A long helical surface poses an awkward chemical problem. The site considered here, on the alpha subunit of archaeal prefoldin, mixed small hydrophobic patches with glutamines and charged side chains. A binder had to cover the nonpolar carbon while compensating any polar group it took out of water.

Target sequence: MEKNKQMLQEKYLEFQTQEQKIKQLQASLQNIDSQILELKSMQDAITDLQKVKDGSEVLMPVTPGMFVKGTITDSKKILVNVGSNVVVDKTIKETLGLLDKQSREVESIRQQFIGEMQKVTDRMQALEMELQSLVSGEE

Starting 92-residue minibinder: SAGSEAMRLKARRIASFLDLIESAVEKFKDDEQSGKFVRQYSNLIKKVLGGTKYAEKLLDAIEKGLSRSELLEVVREVKAEHEREVAEEAAS

Structure prediction before any mutation:
């Protein structure tokens, strides 16, 4: 009786721990999915630059709802901040390659989180069966 | 009772999982990306919802390649049905 009550309590505690892991994995997946959307948006923007020629007139936002007119002086190169306030020139092709690499890395991490969720789910299902068995034994 | 508690734990796990699927469908704005990333959950759907009509509905929708809005409607219908069944069980 007392041993079964202690085991039941330990199983409920472990189940709660697995529930917190699932919640953490879900939050991480939502963050990953947001990163994928950002990378897709960046890729679309860079791809759209291929349609722009030197001398094209563009509207440059200054503050929300206010713009100045500008002219594209070099439509073939993108200035990329590579950290520590260092900006380098990259071609559109090089930039798309970088974004593609980053997308593959983020997608790999997504697969790792989905795999971890499968493992936690397996453990939670096993705990449900163990809890059911302990309860039936007390009845 | 202890049988009621085991049912409650299972219901919470299913509800939380259905929220995850809904979120995945909602995040992507085009049909191809929505289908691609939801399909990656197919094995997890089988593990969490296997043996239920919910699994059949979700997996069928994914295999048919439904649009984002159609897939979202299916997920929300499954969520509502599960909520109703949980409420009916709690009342009995």
């Amino acid at each position: 009786m007392e041993k079964n009550k202690q085991m039941l309590q330990e199983k409920y505690l472990e189940f709660q721990t697995q529930e917190q892991k699932i919640k953490q994995l879900q939050a991480s997946l939502q963050n990953i999915d947001s990163q994928i959307l950002e990378l897709k948006s960046m890729q679309d923007a860079i791809t759209d630059l291929q349609k722009v020629k030197d001398g094209s007139e563009v509207l440059m936002p200054v503050t929300p709802g206010m713009f100045v007119k500008g002219t594209i002086t070099d439509s073939k190169k993108i200035l990329v901040n590579v950290g520590s306030n260092v900006v380098v020139d990259k071609t559109i092709k090089e930039t798309l390659g970088l974004l593609d690499k980053q997308s593959r890395e983020v997608e790999s991490i997504r697969q790792q989180f989905i795999g971890e969720m499968q493992k936690v789910t397996d453990r939670m299902q096993a705990l449900e069966m163990e809890l059911q068995s302990l309860v039936s034994g007390e009845e | 009772s202890a049988g009621s508690e085991a049912m409650r734990l299972k219901a919470r796990r299913i509800a939380s999982f259905l929220d995850l699927i809904e979120s995945a469908v909602e995040k992507f704005k085009d049909d191809e990306q929505s289908g691609k990333f939801v399909r990656q959950y197919s094995n997890l759907i089988k593990k969490v919802l296997g043996g239920t009509k919910y699994a059949e509905k979700l997996l069928d929708a994914i295999e048919k390649g439904l649009s984002r809005s159609e897939l979202l409607e299916v997920v929300r219908e499954v969520k509502a049905e599960h909520e109703r069944e949980v409420a009916e069980e709690a009342a009995s």

The binder met the site mainly through its first two helices and the intervening loop. All structures and effects described here were computational, with a prediction rather than an assay deciding each outcome. Every candidate was compared with the parent sequence, the best design up to that point. Mutated residues always belonged to the binder.

## Candidate 1: Phe28Met and Gln40Trp

Phe28, in the loop, lay against target Leu37, and Gln40, on helix 2, hydrogen-bonded to target Arg110. Were the binder to take on Phe28Met and Gln40Trp, the predicted result would be a loss of binding. Met28 found no lasting contact, while Trp40 rested on target Glu107 and Arg110 without the hydrogen bond. Losing either the aromatic contact or the polar one could have been responsible, and the parent sequence was kept.

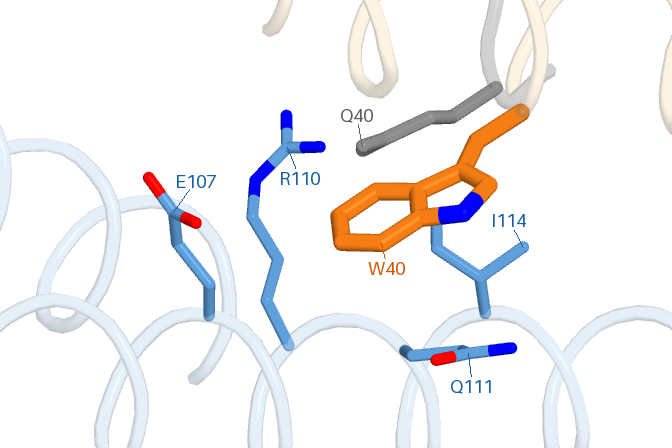
Gln40Trp near target Glu107, Arg110, Gln111 and Ile114, with the old side chain gray, the new one orange and target residues blue. Here and below, any dashes link polar atoms that lie close in one sampled model; only those that persist from model to model count as bonds in the text.

## Candidate 2: Gly3Leu and Tyr41Trp

Gly3, at the start of helix 1, grazed target Val135, while Tyr41 on helix 2 covered target Ile114. If Gly3Leu and Tyr41Trp were engineered into this binder, the target was predicted to find it a far looser partner. No reliable complex emerged. Both mutations added bulk, so crowding at either position was plausible.

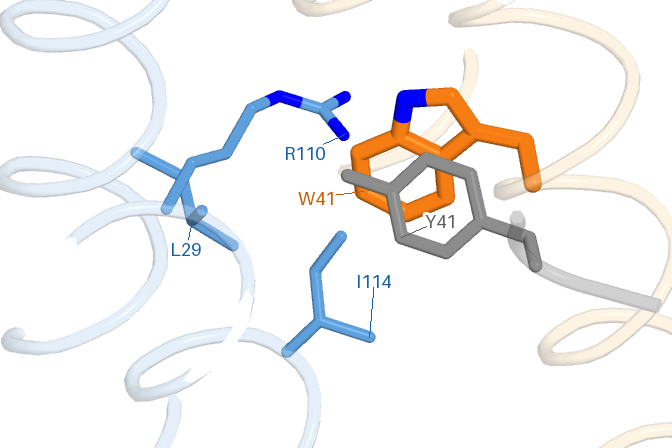
Tyr41Trp with target Leu29, Arg110 and Ile114.

## Candidate 3: Leu44Gln and Lys47His

On helix 2, Leu44 packed against target Met117 and Gln118. Lys47 formed a salt bridge with target Asp122 and a backbone hydrogen bond with target Gln125. What Leu44Gln and Lys47His did was reduce predicted binding. Gln44 kept its neighbors and reached target Ile114, but placed an amide on a largely nonpolar patch. His47, mostly uncharged at neutral pH, replaced the salt bridge with a hydrogen bond. Either exchange might have been costly.

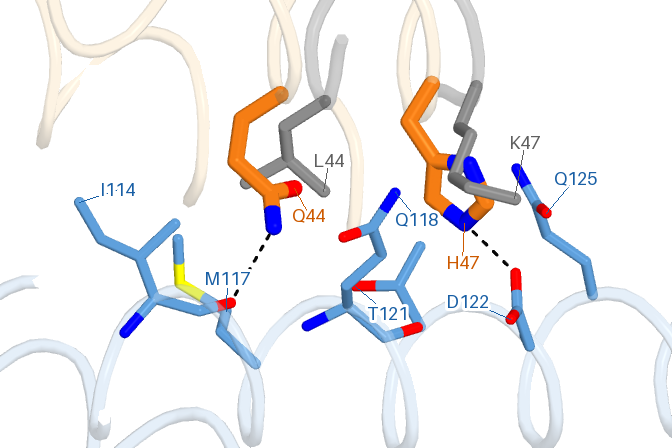
Leu44Gln and Lys47His with target Ile114, Met117, Gln118 and Asp122.

## Candidate 4: Lys47Met

Here the lysine paired with target Asp122 was changed alone. The Lys47Met variant showed much poorer predicted binding, and could not be placed on the target with confidence. Methionine resembles lysine in shape but lacks its ammonium group, which suggested that the charge pairing mattered.

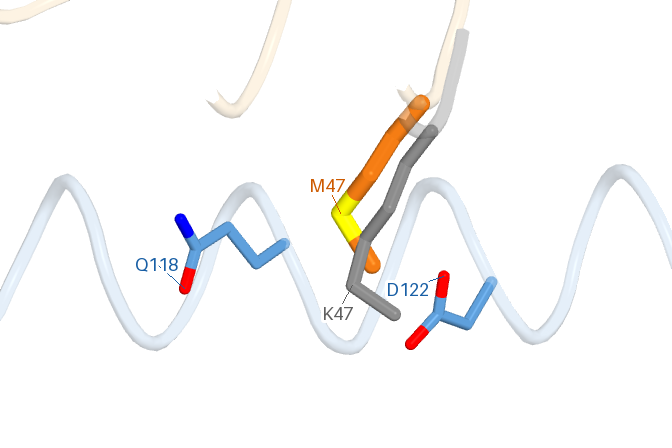
Lys47Met with target Gln118 and Asp122.

## Candidate 5: Arg13His and Ser16Gln

On helix 1, Arg13 lay along target Met124 and Gln125 and formed a salt bridge with target Glu128. Ser16 hydrogen-bonded to target Gln26. Were the binder to acquire Arg13His and Ser16Gln, a large loss of binding would be expected. The modelled placement became uncertain. Histidine probably lacked the reach and charge to replace arginine, although the longer glutamine might also have fitted badly.

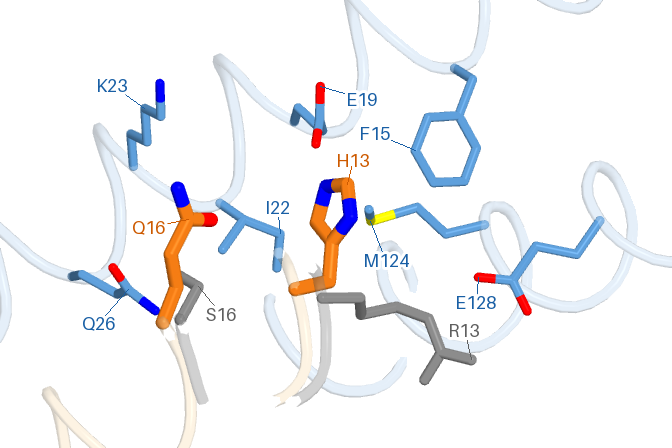
Arg13His and Ser16Gln, overlaid on the parent complex, near target Gln26, Met124 and Glu128.

## Candidate 6: Ala2Gly and Gly3Asp

At the tip of helix 1, Ala2 rested on target Val135, which Gly3 only brushed. With Ala2Gly and Gly3Asp engineered in, the target was predicted to find the binder a tighter partner. Gly2 lightly touched target Leu131 and Val135, and Asp3 took over the packing on that valine. Farther away, binder Lys27 gained contact with target Leu37 but lost its hydrogen bond to target Ser34. The helix may have settled differently, though neither mutation could be credited alone. This candidate became the parent sequence.

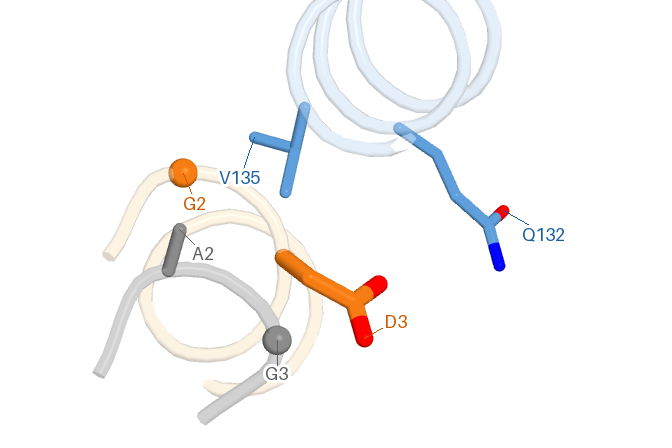
Ala2Gly and Gly3Asp with target Gln132 and Val135.

## Candidate 7: Gly2Ala

Gly2 made only glancing contact with target Leu131 and Val135. What Gly2Ala did was sharply reduce predicted binding. The restored methyl group sat on target Val135, while binder Lys27 lost its packing on target Asp33 and Leu37, and Phe28 left target Ile36. Glycine was thus preferred in this background, perhaps for its smallness or flexibility, but the local contacts did not explain so large an effect.

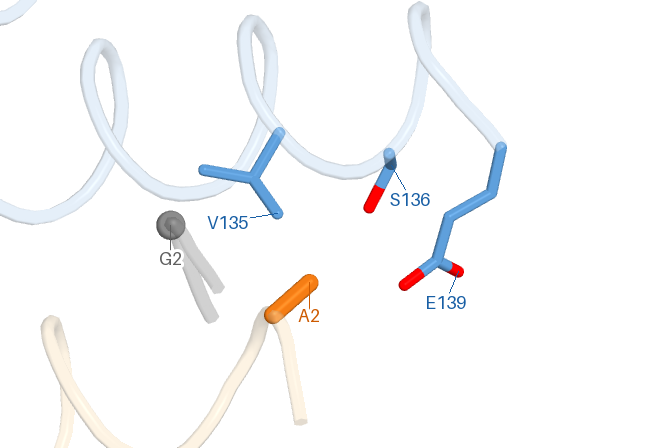
Gly2Ala near target Val135, Ser136 and Glu139, with the parent binder overlaid on the new pose.

## Candidate 8: Leu20Tyr and Phe37Tyr

Leu20, on helix 1, contacted target Gln26 and Met117, and Phe37, on helix 2, contacted target Ile36 and Arg110. The variant carrying Leu20Tyr and Phe37Tyr showed better predicted binding. Tyr20 lay on target Gln26 and Leu29, whereas Tyr37 merely skimmed target Arg110. Binder Lys27 gained hydrogen bonds to target Ser34 and the backbone of Gln30. A ring bearing a hydroxyl plausibly suited this partly polar surface, but the contributions could not be separated. Both tyrosines entered the parent sequence.

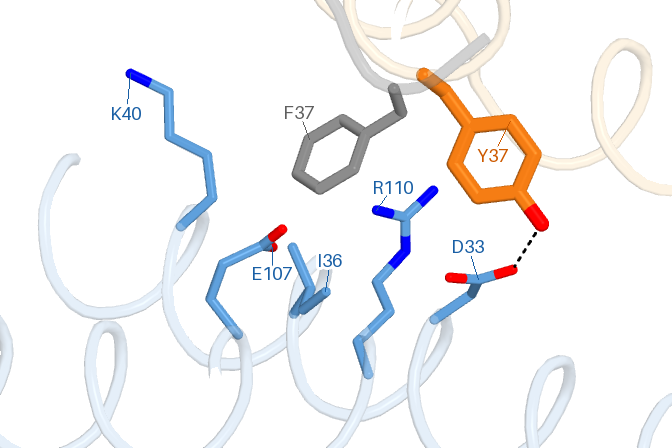
Phe37Tyr with target Asp33, Ile36, Glu107 and Arg110.

## Candidate 9: Lys10Tyr

Lys10, on helix 1, lay against target Glu128 without a defined salt bridge. Were the binder to take on Lys10Tyr, the predicted result would be a severe loss of binding. No dependable binding mode was found. A flexible cation probably complemented this acidic spot better than a bulky neutral ring.

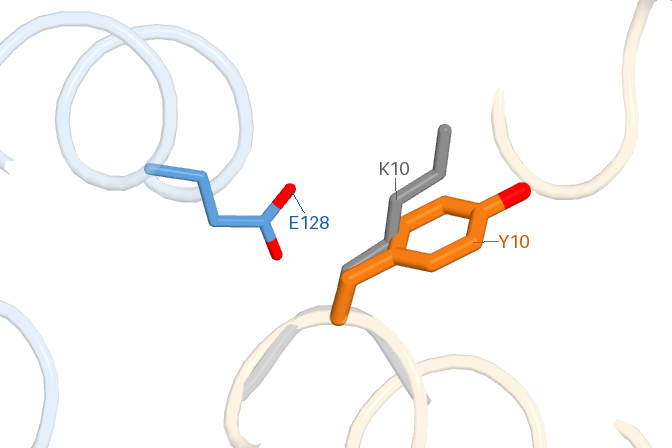
Lys10Tyr beside target Glu128.

## Candidate 10: Asp3Gly

In the current parent sequence, Asp3 no longer held any persistent contact with the target. If Asp3Gly was introduced, the target was expected to find the binder a tighter partner. Gly3 just touched target Val135. At the far end of the interface, binder Lys36 formed a salt bridge with target Glu107, and Tyr37 gained a hydrogen bond to that glutamate and a backbone hydrogen bond with target Arg110. Removing an unpaired charge may have let the binder seat better, although the link to these distant contacts was unclear. The reversion was carried forward.

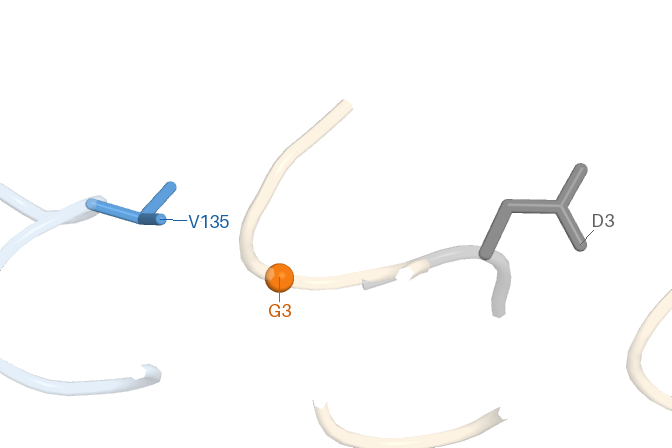
Asp3Gly near target Val135, with the parent binder overlaid on the new pose.

## Candidate 11: Gln40Asn and Leu44Gly

Gln40 now hydrogen-bonded to target Arg110 and Gln111, and Leu44 covered target Met117, Gln118 and Thr121. What Gln40Asn and Leu44Gly did was weaken the modelled binding. Asn40 only grazed target Glu107 and Arg110, and Gly44 made no lasting contact. The shorter amide apparently fell short of its partners, while glycine left the patch uncovered and may have loosened helix 2.

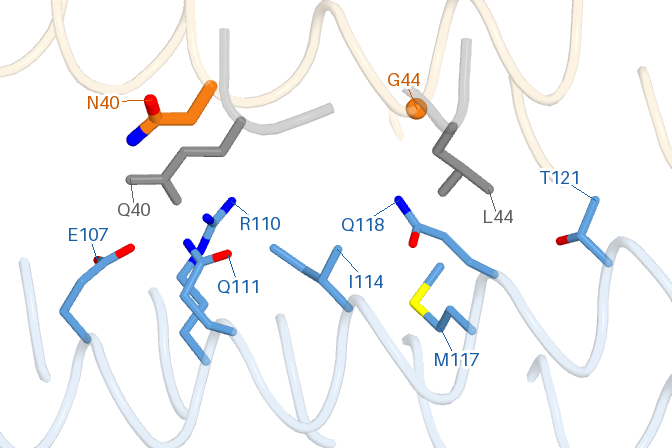
Gln40Asn and Leu44Gly with target Arg110, Gln111, Met117 and Thr121.

## Candidate 12: Leu9Glu and Gln40Ile

Leu9, on helix 1, nestled against the rings of target Tyr12 and Phe15, while Gln40 bonded to target Arg110 and Gln111. The variant with Leu9Glu and Gln40Ile showed far poorer predicted binding, with no trustworthy arrangement on the target. The pair put a charge at a hydrophobic contact and a hydrocarbon at a polar one, and either mismatch could have contributed.

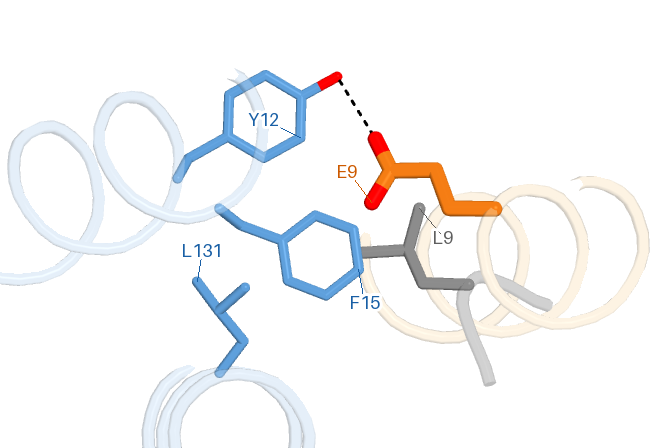
Leu9Glu with target Tyr12, Phe15 and Leu131.

## Candidate 13: Phe28Glu and Tyr37Arg

Phe28 lay on target Asp33 and Leu37. Tyr37 packed against target Ile36, Glu107 and Arg110 and hydrogen-bonded with the latter two. Were Phe28Glu and Tyr37Arg adopted, the computed result would be a loss of binding. Glu28 disengaged, and Arg37 made only light contacts. Despite the acidic residues nearby, arginine formed no salt bridge, and the flexible charged chains seemed poor substitutes for the packed rings.

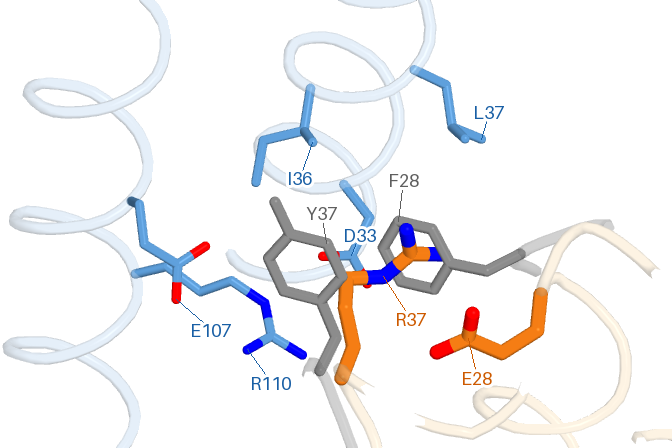
Phe28Glu and Tyr37Arg with target Asp33, Ile36, Leu37, Glu107 and Arg110.

## Candidate 14: Lys47Arg and Val48Lys

Besides pairing with target Asp122, Lys47 lay along target Gln118 and Thr121. Its neighbor Val48 brushed target Thr121 and Gln125. If Lys47Arg and Val48Lys were built in, the target was predicted to find the binder a much looser partner. Arg47 preserved the salt bridge but packed only on target Gln118, and Lys48 met target Thr121 without gaining an acidic partner. Binder Tyr20 also left target Leu29. The longer chains may have displaced the binder, and keeping the salt bridge was evidently not enough.

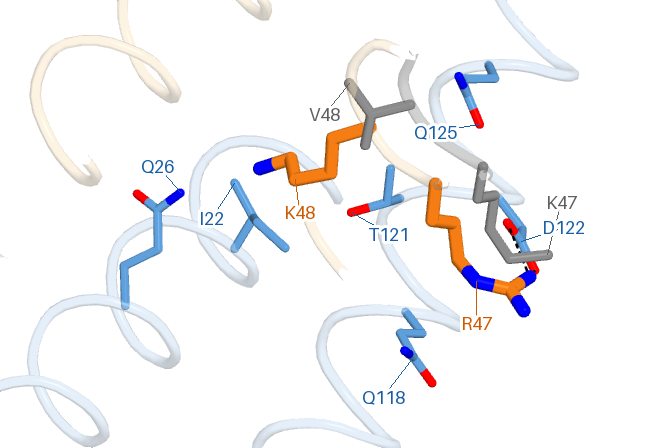
Lys47Arg and Val48Lys with target Gln118, Thr121, Asp122 and Gln125.

## Candidate 15: Ala6Phe and Arg13Ser

Ala6, on helix 1, sat just within reach of target Glu128, Leu131 and Gln132, and Arg13 paired with the same glutamate. What Ala6Phe and Arg13Ser did was greatly reduce predicted binding, leaving no well-defined complex. Serine could not supply the salt bridge, and phenylalanine may have overfilled a narrow gap. The result echoed that of Arg13His, though Arg13 was never changed alone.

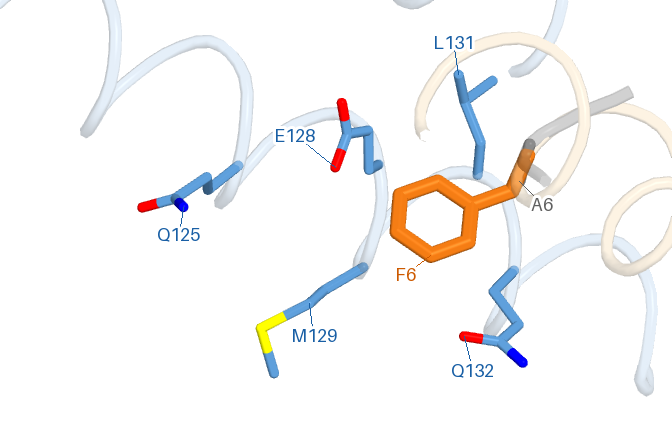
Ala6Phe, overlaid on the parent complex, near target Glu128, Leu131 and Gln132.

## Candidate 16: Leu9Trp

Leu9 contacted the aromatic pair of target Tyr12 and Phe15. The Leu9Trp variant showed poorer predicted binding. The indole kept those contacts and spread onto target Lys11, Leu127, Glu128 and Leu131. A wider footprint therefore did not ensure a better fit. The large ring may have packed awkwardly or shielded charged groups from water, but the contacts did not establish a cause.

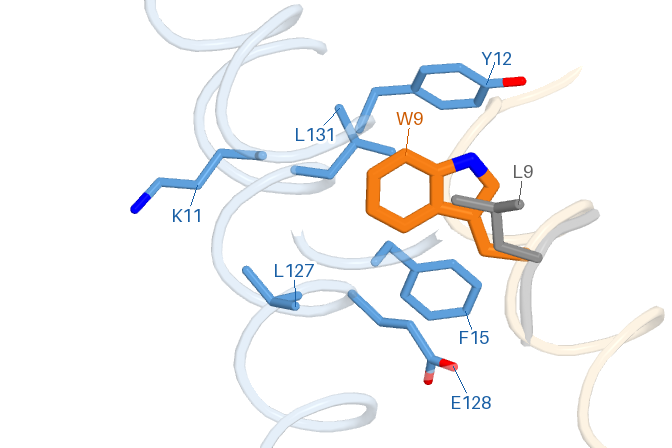
Leu9Trp with target Lys11, Tyr12, Phe15, Leu127, Glu128 and Leu131.

## Candidate 17: Gln40Glu and Asn43Asp

Gln40 hydrogen-bonded to target Arg110 and Gln111, while Asn43, a turn along helix 2, skimmed target Gln118. Were the binder to take on Gln40Glu and Asn43Asp, a loss of binding would be predicted. Asp43 remained peripheral. Glu40 won a salt bridge to target Arg110, but lost the bond to Gln111 and approached the like charge of Glu107. That repulsion may have outweighed the new attraction.

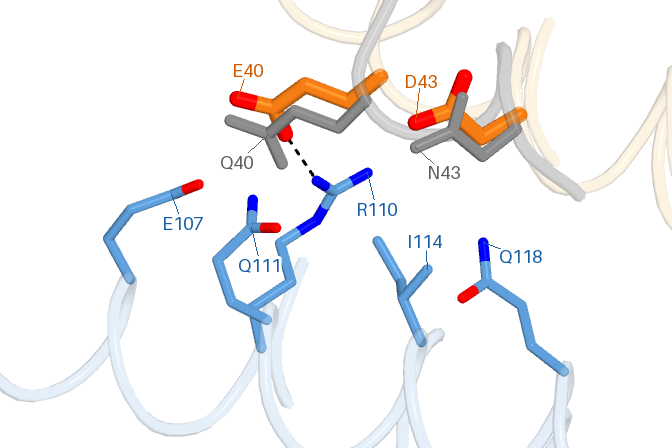
Gln40Glu and Asn43Asp with target Glu107, Arg110, Gln111 and Gln118.

## Candidate 18: Phe28Met and Leu44Glu

Phe28 rested on target Asp33 and Leu37, and Leu44 on target Met117, Gln118 and Thr121. With Phe28Met and Leu44Glu in place, the target was expected to find the binder a looser partner. Met28 again failed to hold a contact, and Glu44 only brushed the surface that leucine had covered. A carboxylate probably favored water over this patch, although the missing ring could equally have mattered.

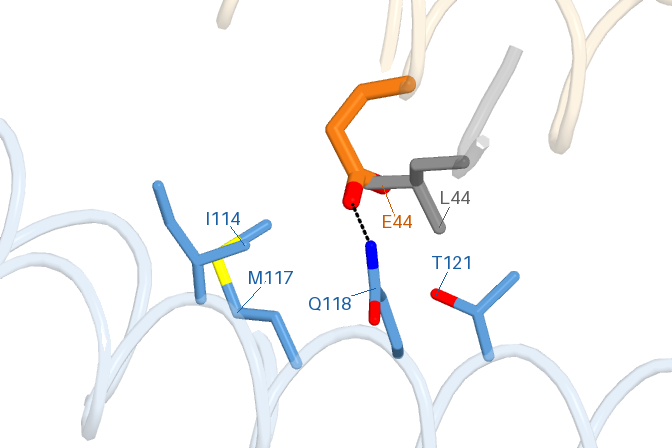
Leu44Glu with target Ile114, Met117, Gln118 and Thr121.

## Candidate 19: Glu5Val and Leu9Glu

On helix 1, Glu5 lay against target Tyr12, and Leu9 against target Tyr12 and Phe15. What Glu5Val and Leu9Glu did was cut predicted binding steeply. Both new residues kept those neighbors, but Glu9 came close to target Glu19, and binder Lys36 and Tyr37 lost their bonds to target Glu107. Placing an acid between aromatic rings and near another acid was a likely penalty, consistent with candidate 12, though a role for Val5 was not excluded.

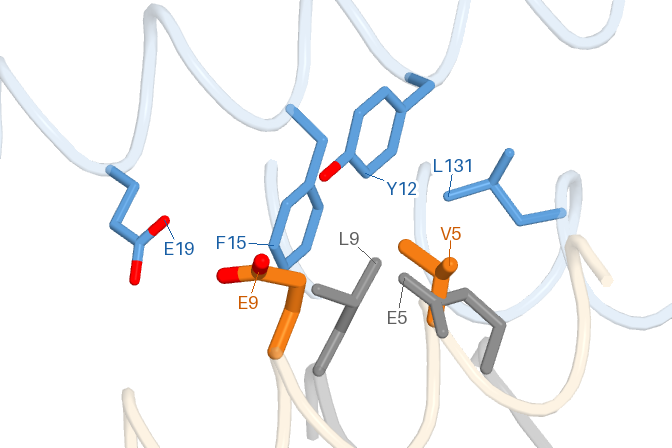
Glu5Val and Leu9Glu with target Tyr12, Phe15, Glu19 and Leu131.

## What the site asked of a binder

Candidate 10 was the best design overall, differing from the start by Ala2Gly, Leu20Tyr and Phe37Tyr. Its interface was modelled with confidence, and its predicted binding was far better than that of the starting design.

Final sequence: SGGSEAMRLKARRIASFLDYIESAVEKFKDDEQSGKYVRQYSNLIKKVLGGTKYAEKLLDAIEKGLSRSELLEVVREVKAEHEREVAEEAAS

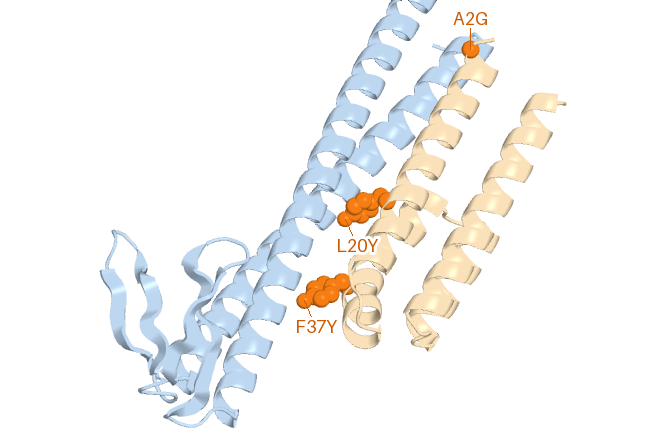
The final complex, with the target pale blue, the binder pale orange and the side chains that differ from the start as orange spheres.

The predictions favored positive charges facing the target's acids: binder Lys10 and Arg13 at Glu128, and Lys47 at Asp122. Single mutations supported both lysines directly. Binder Arg12 and Lys36 added salt bridges to target Glu19 and Glu107, but were never varied.

Nonpolar patches were best served by leucine, at binder position 9 against target Tyr12 and Phe15, and at position 44 against target Met117. Rings were favored at binder positions 20, 28, 37 and 41, over target Leu29, Leu37, Ile36 and Ile114 respectively, with a neutral glutamine at position 40 for target Arg110 and Gln111. Apart from Leu9, these preferences rested on paired mutations. At the tip of helix 1, glycine was preferred to alanine at position 2 and to aspartate at position 3.

The predictions disfavored designs that removed the well-placed cations, put carboxylates on hydrophobic patches or beside target acids, or enlarged side chains that already fitted.